Substitutions in a minibinder against a Deinococcus DUF3293 domain-containing protein

The target is a DUF3293 domain-containing protein from Deinococcus.

Target sequence: MPDGVPDLGAAFLGSSYGRAGERLWLYVDGPGVLPGWSAPGGRWGIVTAWNPGGAQAGSAENDTAQTRLTGRVQGWSPLSGFNGDGGWREDTLILRGVPLREAARLGRQFGQAAILWGVGRRAALVWLDGPPFSEGLRIERLWLRRADSPGTADCGYTAGL

Starting binder sequence: MTKKEIKEAVEKLKKGEDVDLEKLLKENGVFVDSKTNKLVVLSEEDGVLFSFKVSPELKKKVLKAWNK

Folding the sequences together gives this model.
Amino acid sequence: MPDGVPDLGAAFLGSSYGRAGERLWLYVDGPGVLPGWSAPGGRWGIVTAWNPGGAQAGSAENDTAQTRLTGRVQGWSPLSGFNGDGGWREDTLILRGVPLREAARLGRQFGQAAILWGVGRRAALVWLDGPPFSEGLRIERLWLRRADSPGTADCGYTAGL
Amino acid sequence: MTKKEIKEAVEKLKKGEDVDLEKLLKENGVFVDSKTNKLVVLSEEDGVLFSFKVSPELKKKVLKAWNK
């Protein structure tokens, strides 16, 4: 692989997550906010079938894959959402009640570099492009926060998506 | 599982005692961190309720259950 492989960690940390009416960002420091899609202590996941491997795919390919994913997750009462930062967007499904193990399996099954999973206010960025699950997982522990401080709208995230 | 039940299960794992791993893995945010070889339990409040370094034997057992 040539040098210049995108820093997917920076891309994920610069992105917003959630639904059109509720945009949340990832922060190292807490406390976070309880997302509207979660009960306190509720498990949730944000998954997509778009752009496997982090490489931009065609819209028809993305739509087909997302339809397949949608059919597989009906047992977790999925909500429509999106990830993005103003320069890119991908449609997502927000799964409610999904265990970490199942969310990770779904993300890998659809070729994703990472997924977001959480418990209530607490989020985990779950990396899937590393060693097989038989060797464990790489997870970054994060918080979801609103951009509700004065002036934070300028922070390189996707206003208006 | 309650926080108390998870704590009790973790203490049993540390001692090498039998634990219902399928129940623990299915109901909780439990995983083996691949860089540190620690068993980690995620929680709403702290992000990590418990973590401890696992023996090779325990790691194999947990990952086998994780991959079922």

All structures and binding effects here are model predictions, so experiments might show something different.

1. G47E and N67M alter the binder's loop residue Gly47, which grazes target Arg122 and Arg141, and Asn67 in helix 3, which rests on target Phe133. With both substitutions, the binder is expected to bind less tightly, and the starting design remains the reference. No reliable pose emerges, and the two effects cannot be separated.

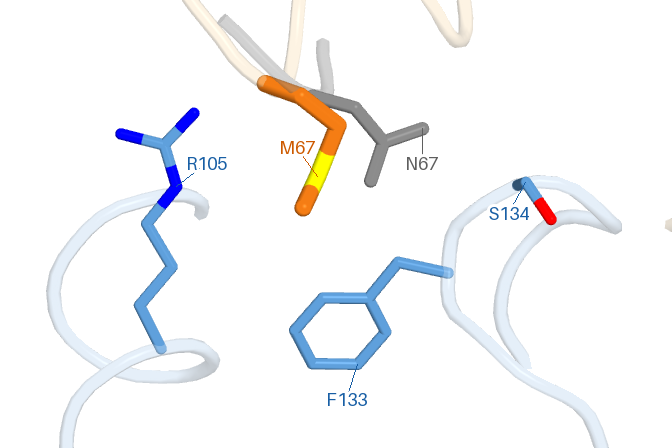
N67M overlaid on the earlier pose near target Arg105, Phe133 and Ser134, with the old side chain gray, the new one orange and target residues blue. Only one of the repeated predictions is pictured each time, with dashes for its possible hydrogen bonds; the discussion ignores those that don't recur across predictions.

2. L25K replaces Leu25 in helix 2, in marginal contact with target Arg101. The variant is predicted to bind less strongly than the reference and is dropped. Its placement is uncertain, but a lysine beside Arg101 could introduce charge repulsion.

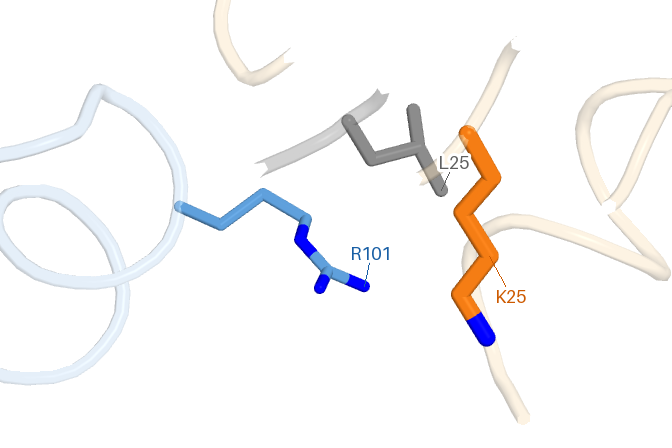
L25K beside target Arg101.

3. G47E is paired with K68D. Gly47 lies at the margin of target Arg122 and Arg141, while the terminal Lys68 hydrogen-bonds through its backbone to target Arg105. In predicted binding, the pair is a step backward and is not kept. The variant cannot be placed with confidence. G47E, shared with round 1, is a suspect, perhaps because the loop needs glycine's flexibility, but neither round isolates it.

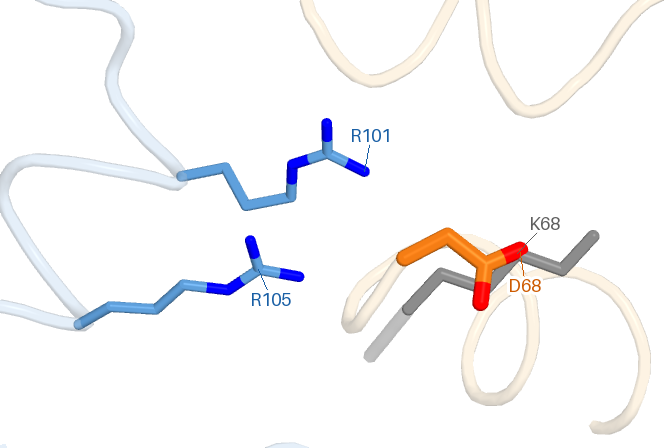
K68D overlaid on the earlier pose, with target Arg101 and Arg105.

4. D46K reverses the charge of loop residue Asp46, which only brushes target Arg122. Relative to the reference, it greatly strengthens the modelled association and is carried forward. Lys46 also makes little contact, but nearby the backbones of binder Ser43 and Glu44 gain hydrogen bonds to target Arg122, and Glu44 bonds to the backbone of target Arg121. The benefit may be indirect, with lysine settling an otherwise acidic loop against the target.

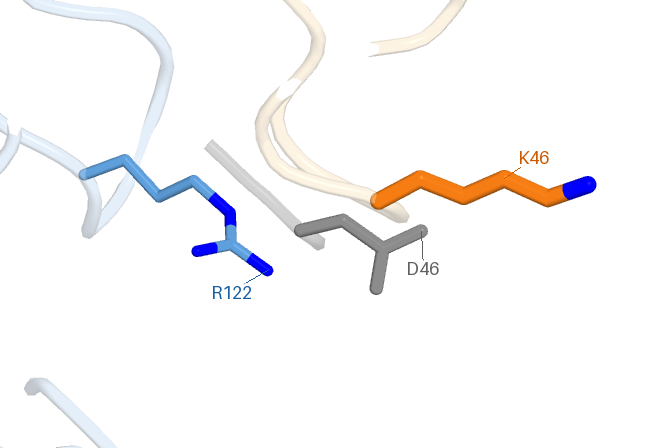
D46K beside target Arg122.

5. L49D replaces Leu49 in strand 3, which has no persistent target contact. The binder is expected to bind about as tightly as before, so the reference stands. Asp49 forms salt bridges with target Arg122 and Arg141, while binder Val40 and Lys46 meet target Arg141 and Trp143, respectively. However, backbone hydrogen bonds disappear from binder Glu27 to target Arg43 and from binder Glu44 and Glu45 to target Arg122. The gains and losses plausibly cancel.

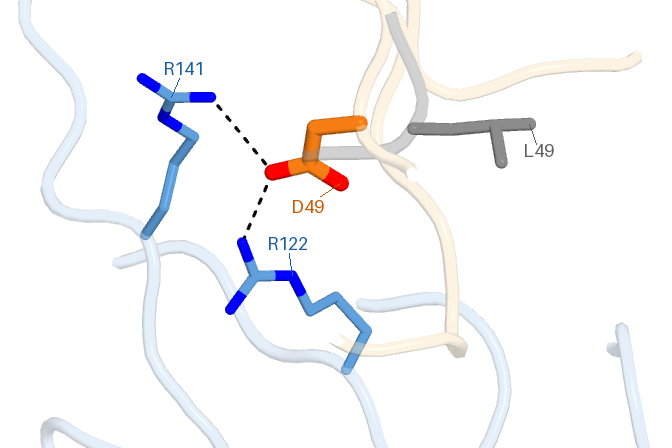
L49D with target Arg122 and Arg141, the old binder overlaid on the new pose.

6. E44Q neutralizes loop residue Glu44, which lies against target Gly41, Val119, Gly120 and Arg121. Glu44 also hydrogen-bonds to the Gly41 and Arg121 backbones and, through its own backbone, to target Arg122. The variant is predicted to bind far less strongly than the reference and is discarded. No dependable pose results. Since glutamine is similar in size, the site probably needs the carboxylate, a good acceptor for backbone NH groups.

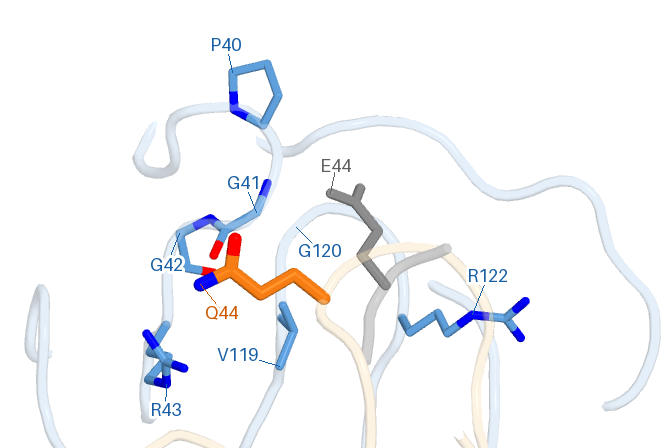
E44Q overlaid on the earlier pose, among target residues including Gly41, Val119, Gly120 and Arg122.

7. L25I and F31Y change Leu25 in helix 2, which skims target Pro99 and Arg101, and Phe31 in strand 1, which sits on target Leu100, Leu137 and Ile139. In computed binding, the pair is an improvement and gives the new reference. Ile25 packs against Arg101, and Tyr31 keeps an aromatic ring on the same hydrophobic patch. Closer packing at position 25 may help, but either substitution could be responsible.

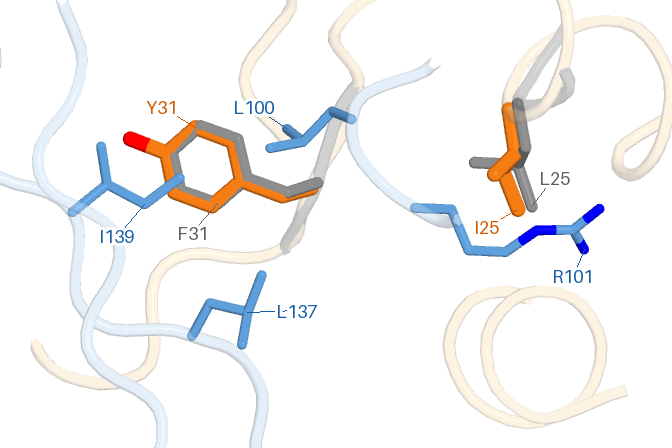
F31Y and L25I with target Leu100, Arg101, Leu137 and Ile139.

8. Y31P removes that strand 1 ring from target Leu100, Leu137 and Ile139. Relative to the reference, it greatly weakens the predicted association, so Tyr31 stays. The complex has no well-defined arrangement. Proline covers less surface and lacks a backbone NH, and it may distort the strand where binder Val32 pairs with target Leu137.

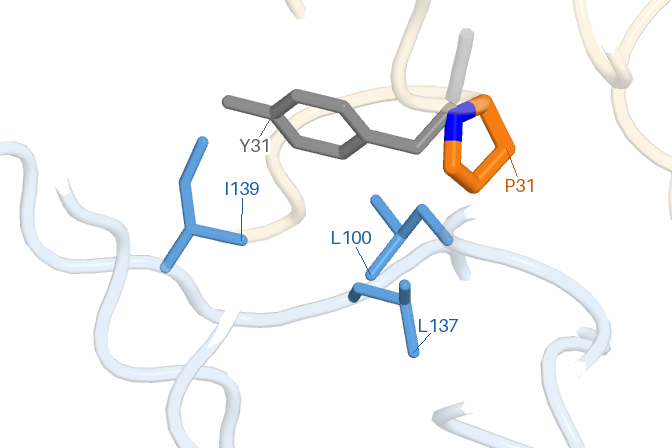
Y31P with target Leu100, Leu137 and Ile139.

9. E27D shortens Glu27 in helix 2, whose backbone hydrogen-bonds to target Arg43. With this substitution, the binder is expected to bind about as tightly, and the reference is unchanged. Asp27 makes the same bond, which probably depends little on side-chain length.

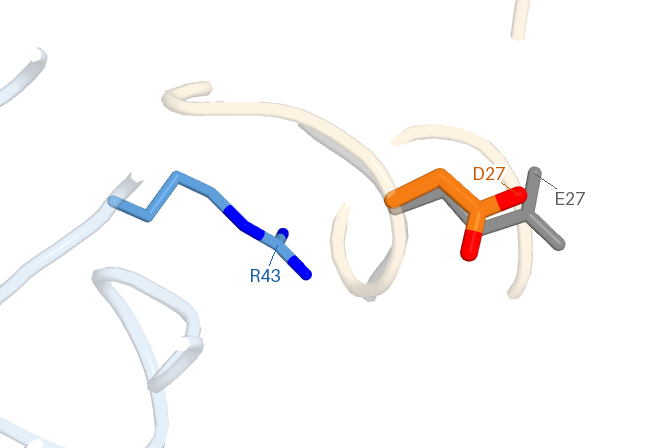
E27D beside target Arg43.

10. N67Y and K68Q alter the binder's C-terminal end, where Asn67 touches target Phe133 and the Lys68 backbone bonds to target Arg105. The variant is predicted to bind about as strongly as the reference and is not adopted. Tyr67 spreads over target Pro132, Phe133 and Ser134 and hydrogen-bonds to the Phe133 and Ser134 backbones, while Gln68 retains the Arg105 bond. The contacts do not explain the absence of a gain.

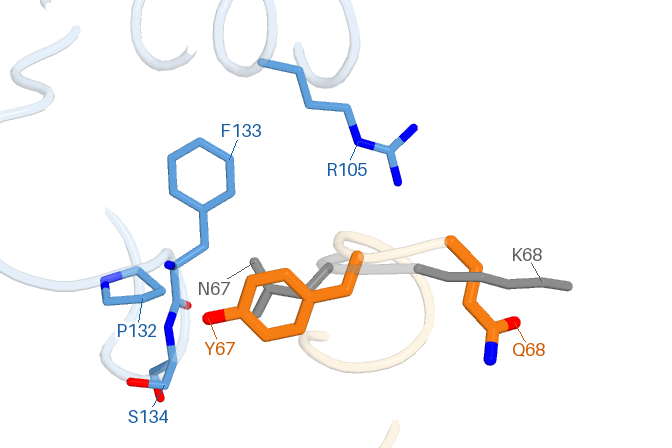
N67Y and K68Q with target Arg105, Pro132, Phe133 and Ser134.

11. E44K reverses the charge of Glu44, the loop residue that rests on target Val119 and Gly120 and bonds to Gly41, Arg121 and Arg122. In modelled binding, this is a large step backward, and Glu44 is retained. No trustworthy pose is found. Lysine cannot accept hydrogen bonds as the carboxylate does and may be repelled by the nearby arginines.

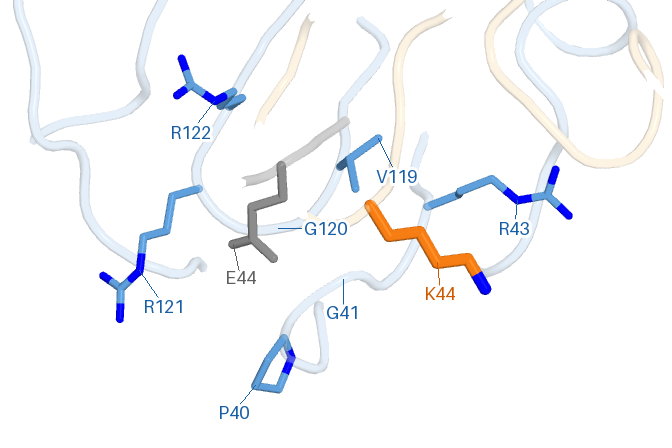
E44K overlaid on the earlier pose, among target residues including Gly41, Arg43, Arg121 and Arg122.

12. K46Q neutralizes loop residue Lys46, which only just reaches target Arg122. Relative to the reference, it sharply weakens the computed association and is rejected. Gln46 has no lasting target contact. Binder Glu44 shifts its packing from target Gly120 to Gly41, and binder Ser34 and Leu42 lose packing against target Leu137 and Arg141, respectively. The gain in round 4 therefore seems to require more than removing aspartate, possibly a positive charge that organizes the loop.

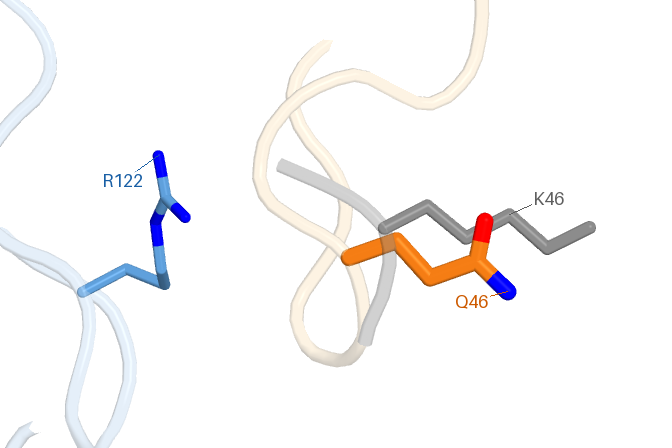
K46Q beside target Arg122.

13. E44L and G47E change the same loop. Glu44 engages target Gly41 and the stretch from Val119 to Arg122, while Gly47 grazes target Arg122 and Arg141. With both, the binder is expected to bind far less tightly, and neither is kept. The pose is unresolved. Loss of the position 44 carboxylate would fit rounds 6 and 11, although G47E may contribute.

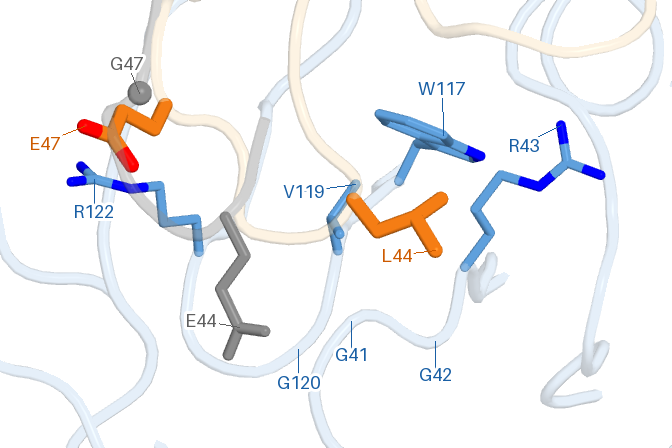
E44L and G47E overlaid on the earlier pose, near target residues including Gly41, Trp117, Val119 and Arg122.

14. G29D adds a side chain to loop residue Gly29, which lightly contacts target Leu100 and Trp117. The variant is predicted to bind more strongly and becomes the reference. Asp29 nestles against target Arg43, Leu100 and Trp117, forming a salt bridge with Arg43 and a hydrogen bond to the Leu100 backbone. The backbone of binder Trp66 also gains a bond to target Arg101. These additions apparently outweigh the binder's lost contacts: the Glu22 salt bridge to target Arg101, the Lys26 backbone bond to target Arg43 and Leu42 packing against target Arg141.

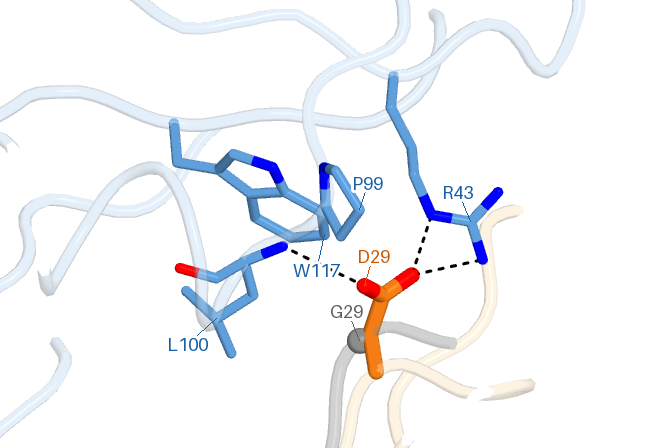
G29D with target Arg43, Pro99, Leu100 and Trp117.

15. V48Q replaces loop residue Val48, which leans on target Arg141. In predicted binding, it is a step backward, so Val48 stays. Gln48 holds no consistent contact, and binder Lys59 loses its packing against target Glu135. A compact nonpolar group probably suits the hydrocarbon portion of Arg141 better than a flexible amide.

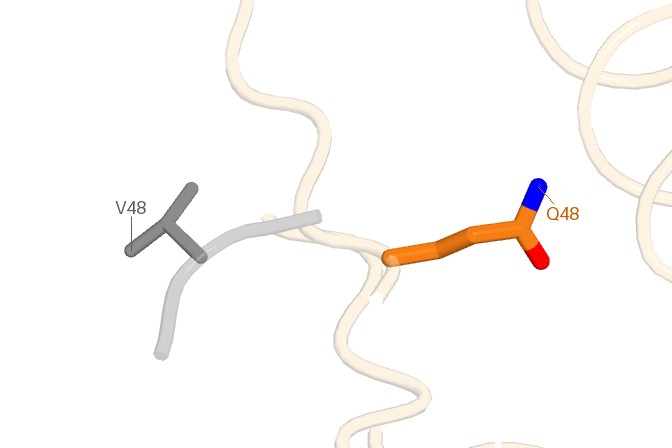
V48Q with the old binder overlaid on the new pose and no target residue near enough to draw.

16. V40H changes Val40 in strand 2, which makes no sustained target contact. Relative to the reference, it weakens the modelled association and is not retained. His40 scarcely reaches target Arg141, and binder Glu44 loses its hydrogen bond to the backbone of target Gly41. The bulkier ring may disturb the strand that leads into the Glu44 loop.

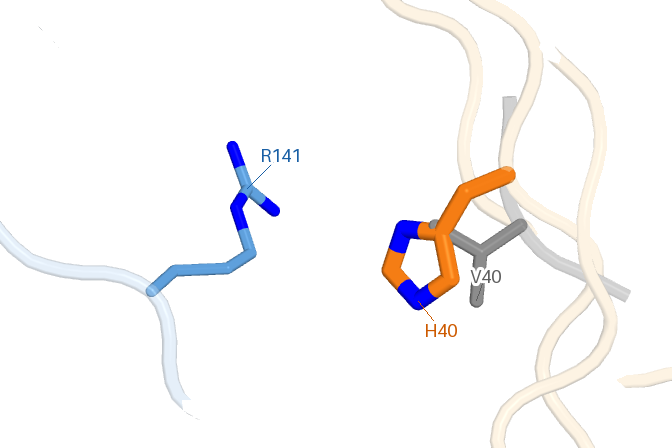
V40H beside target Arg141.

The best design is the reference from round 14, which carries L25I, G29D, F31Y and D46K. It is predicted to bind far more strongly than the starting design, with a confidently modelled interface.

Final binder sequence: MTKKEIKEAVEKLKKGEDVDLEKLIKENDVYVDSKTNKLVVLSEEKGVLFSFKVSPELKKKVLKAWNK

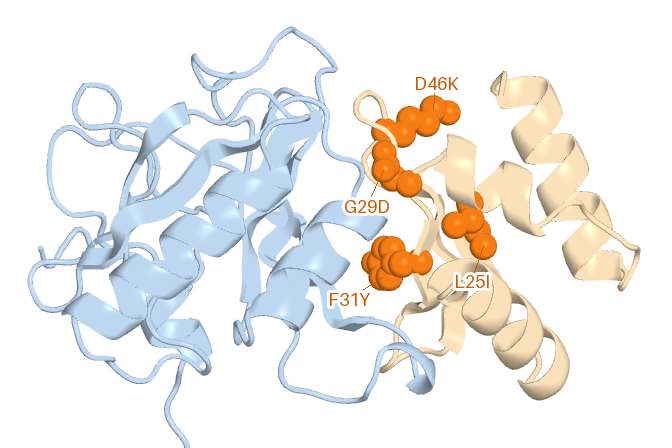
The whole final complex, with the target pale blue, the binder pale orange and side chains that differ from the start as orange spheres.

The predictions favor a binder with carboxylates at particular sites on this arginine-rich target: Glu44 against target Gly41, Val119 and Gly120, and Asp29 beside target Arg43 and the Leu100 backbone. Acidity alone is not enough, since the Asp49 salt bridges bring no net gain and position 46 prefers lysine to aspartate or glutamine. An aromatic residue at binder position 31 suits target Leu100, Leu137 and Ile139, next to the backbone pairing of binder Val32 and Ser34 with Leu137. Nonpolar side chains are favored at binder positions 25, 40 and 48. In helix 3, Lys59 forms a salt bridge with target Glu135, while Leu63 and Trp66 cover the target segment from Phe133 to Leu137, although none of these is varied. The predictions argue against losing the Glu44 carboxylate, and against proline at 31, lysine at 25, histidine at 40 and glutamine at 48. Glutamate at 47 also warrants caution, though it is tested only alongside other substitutions.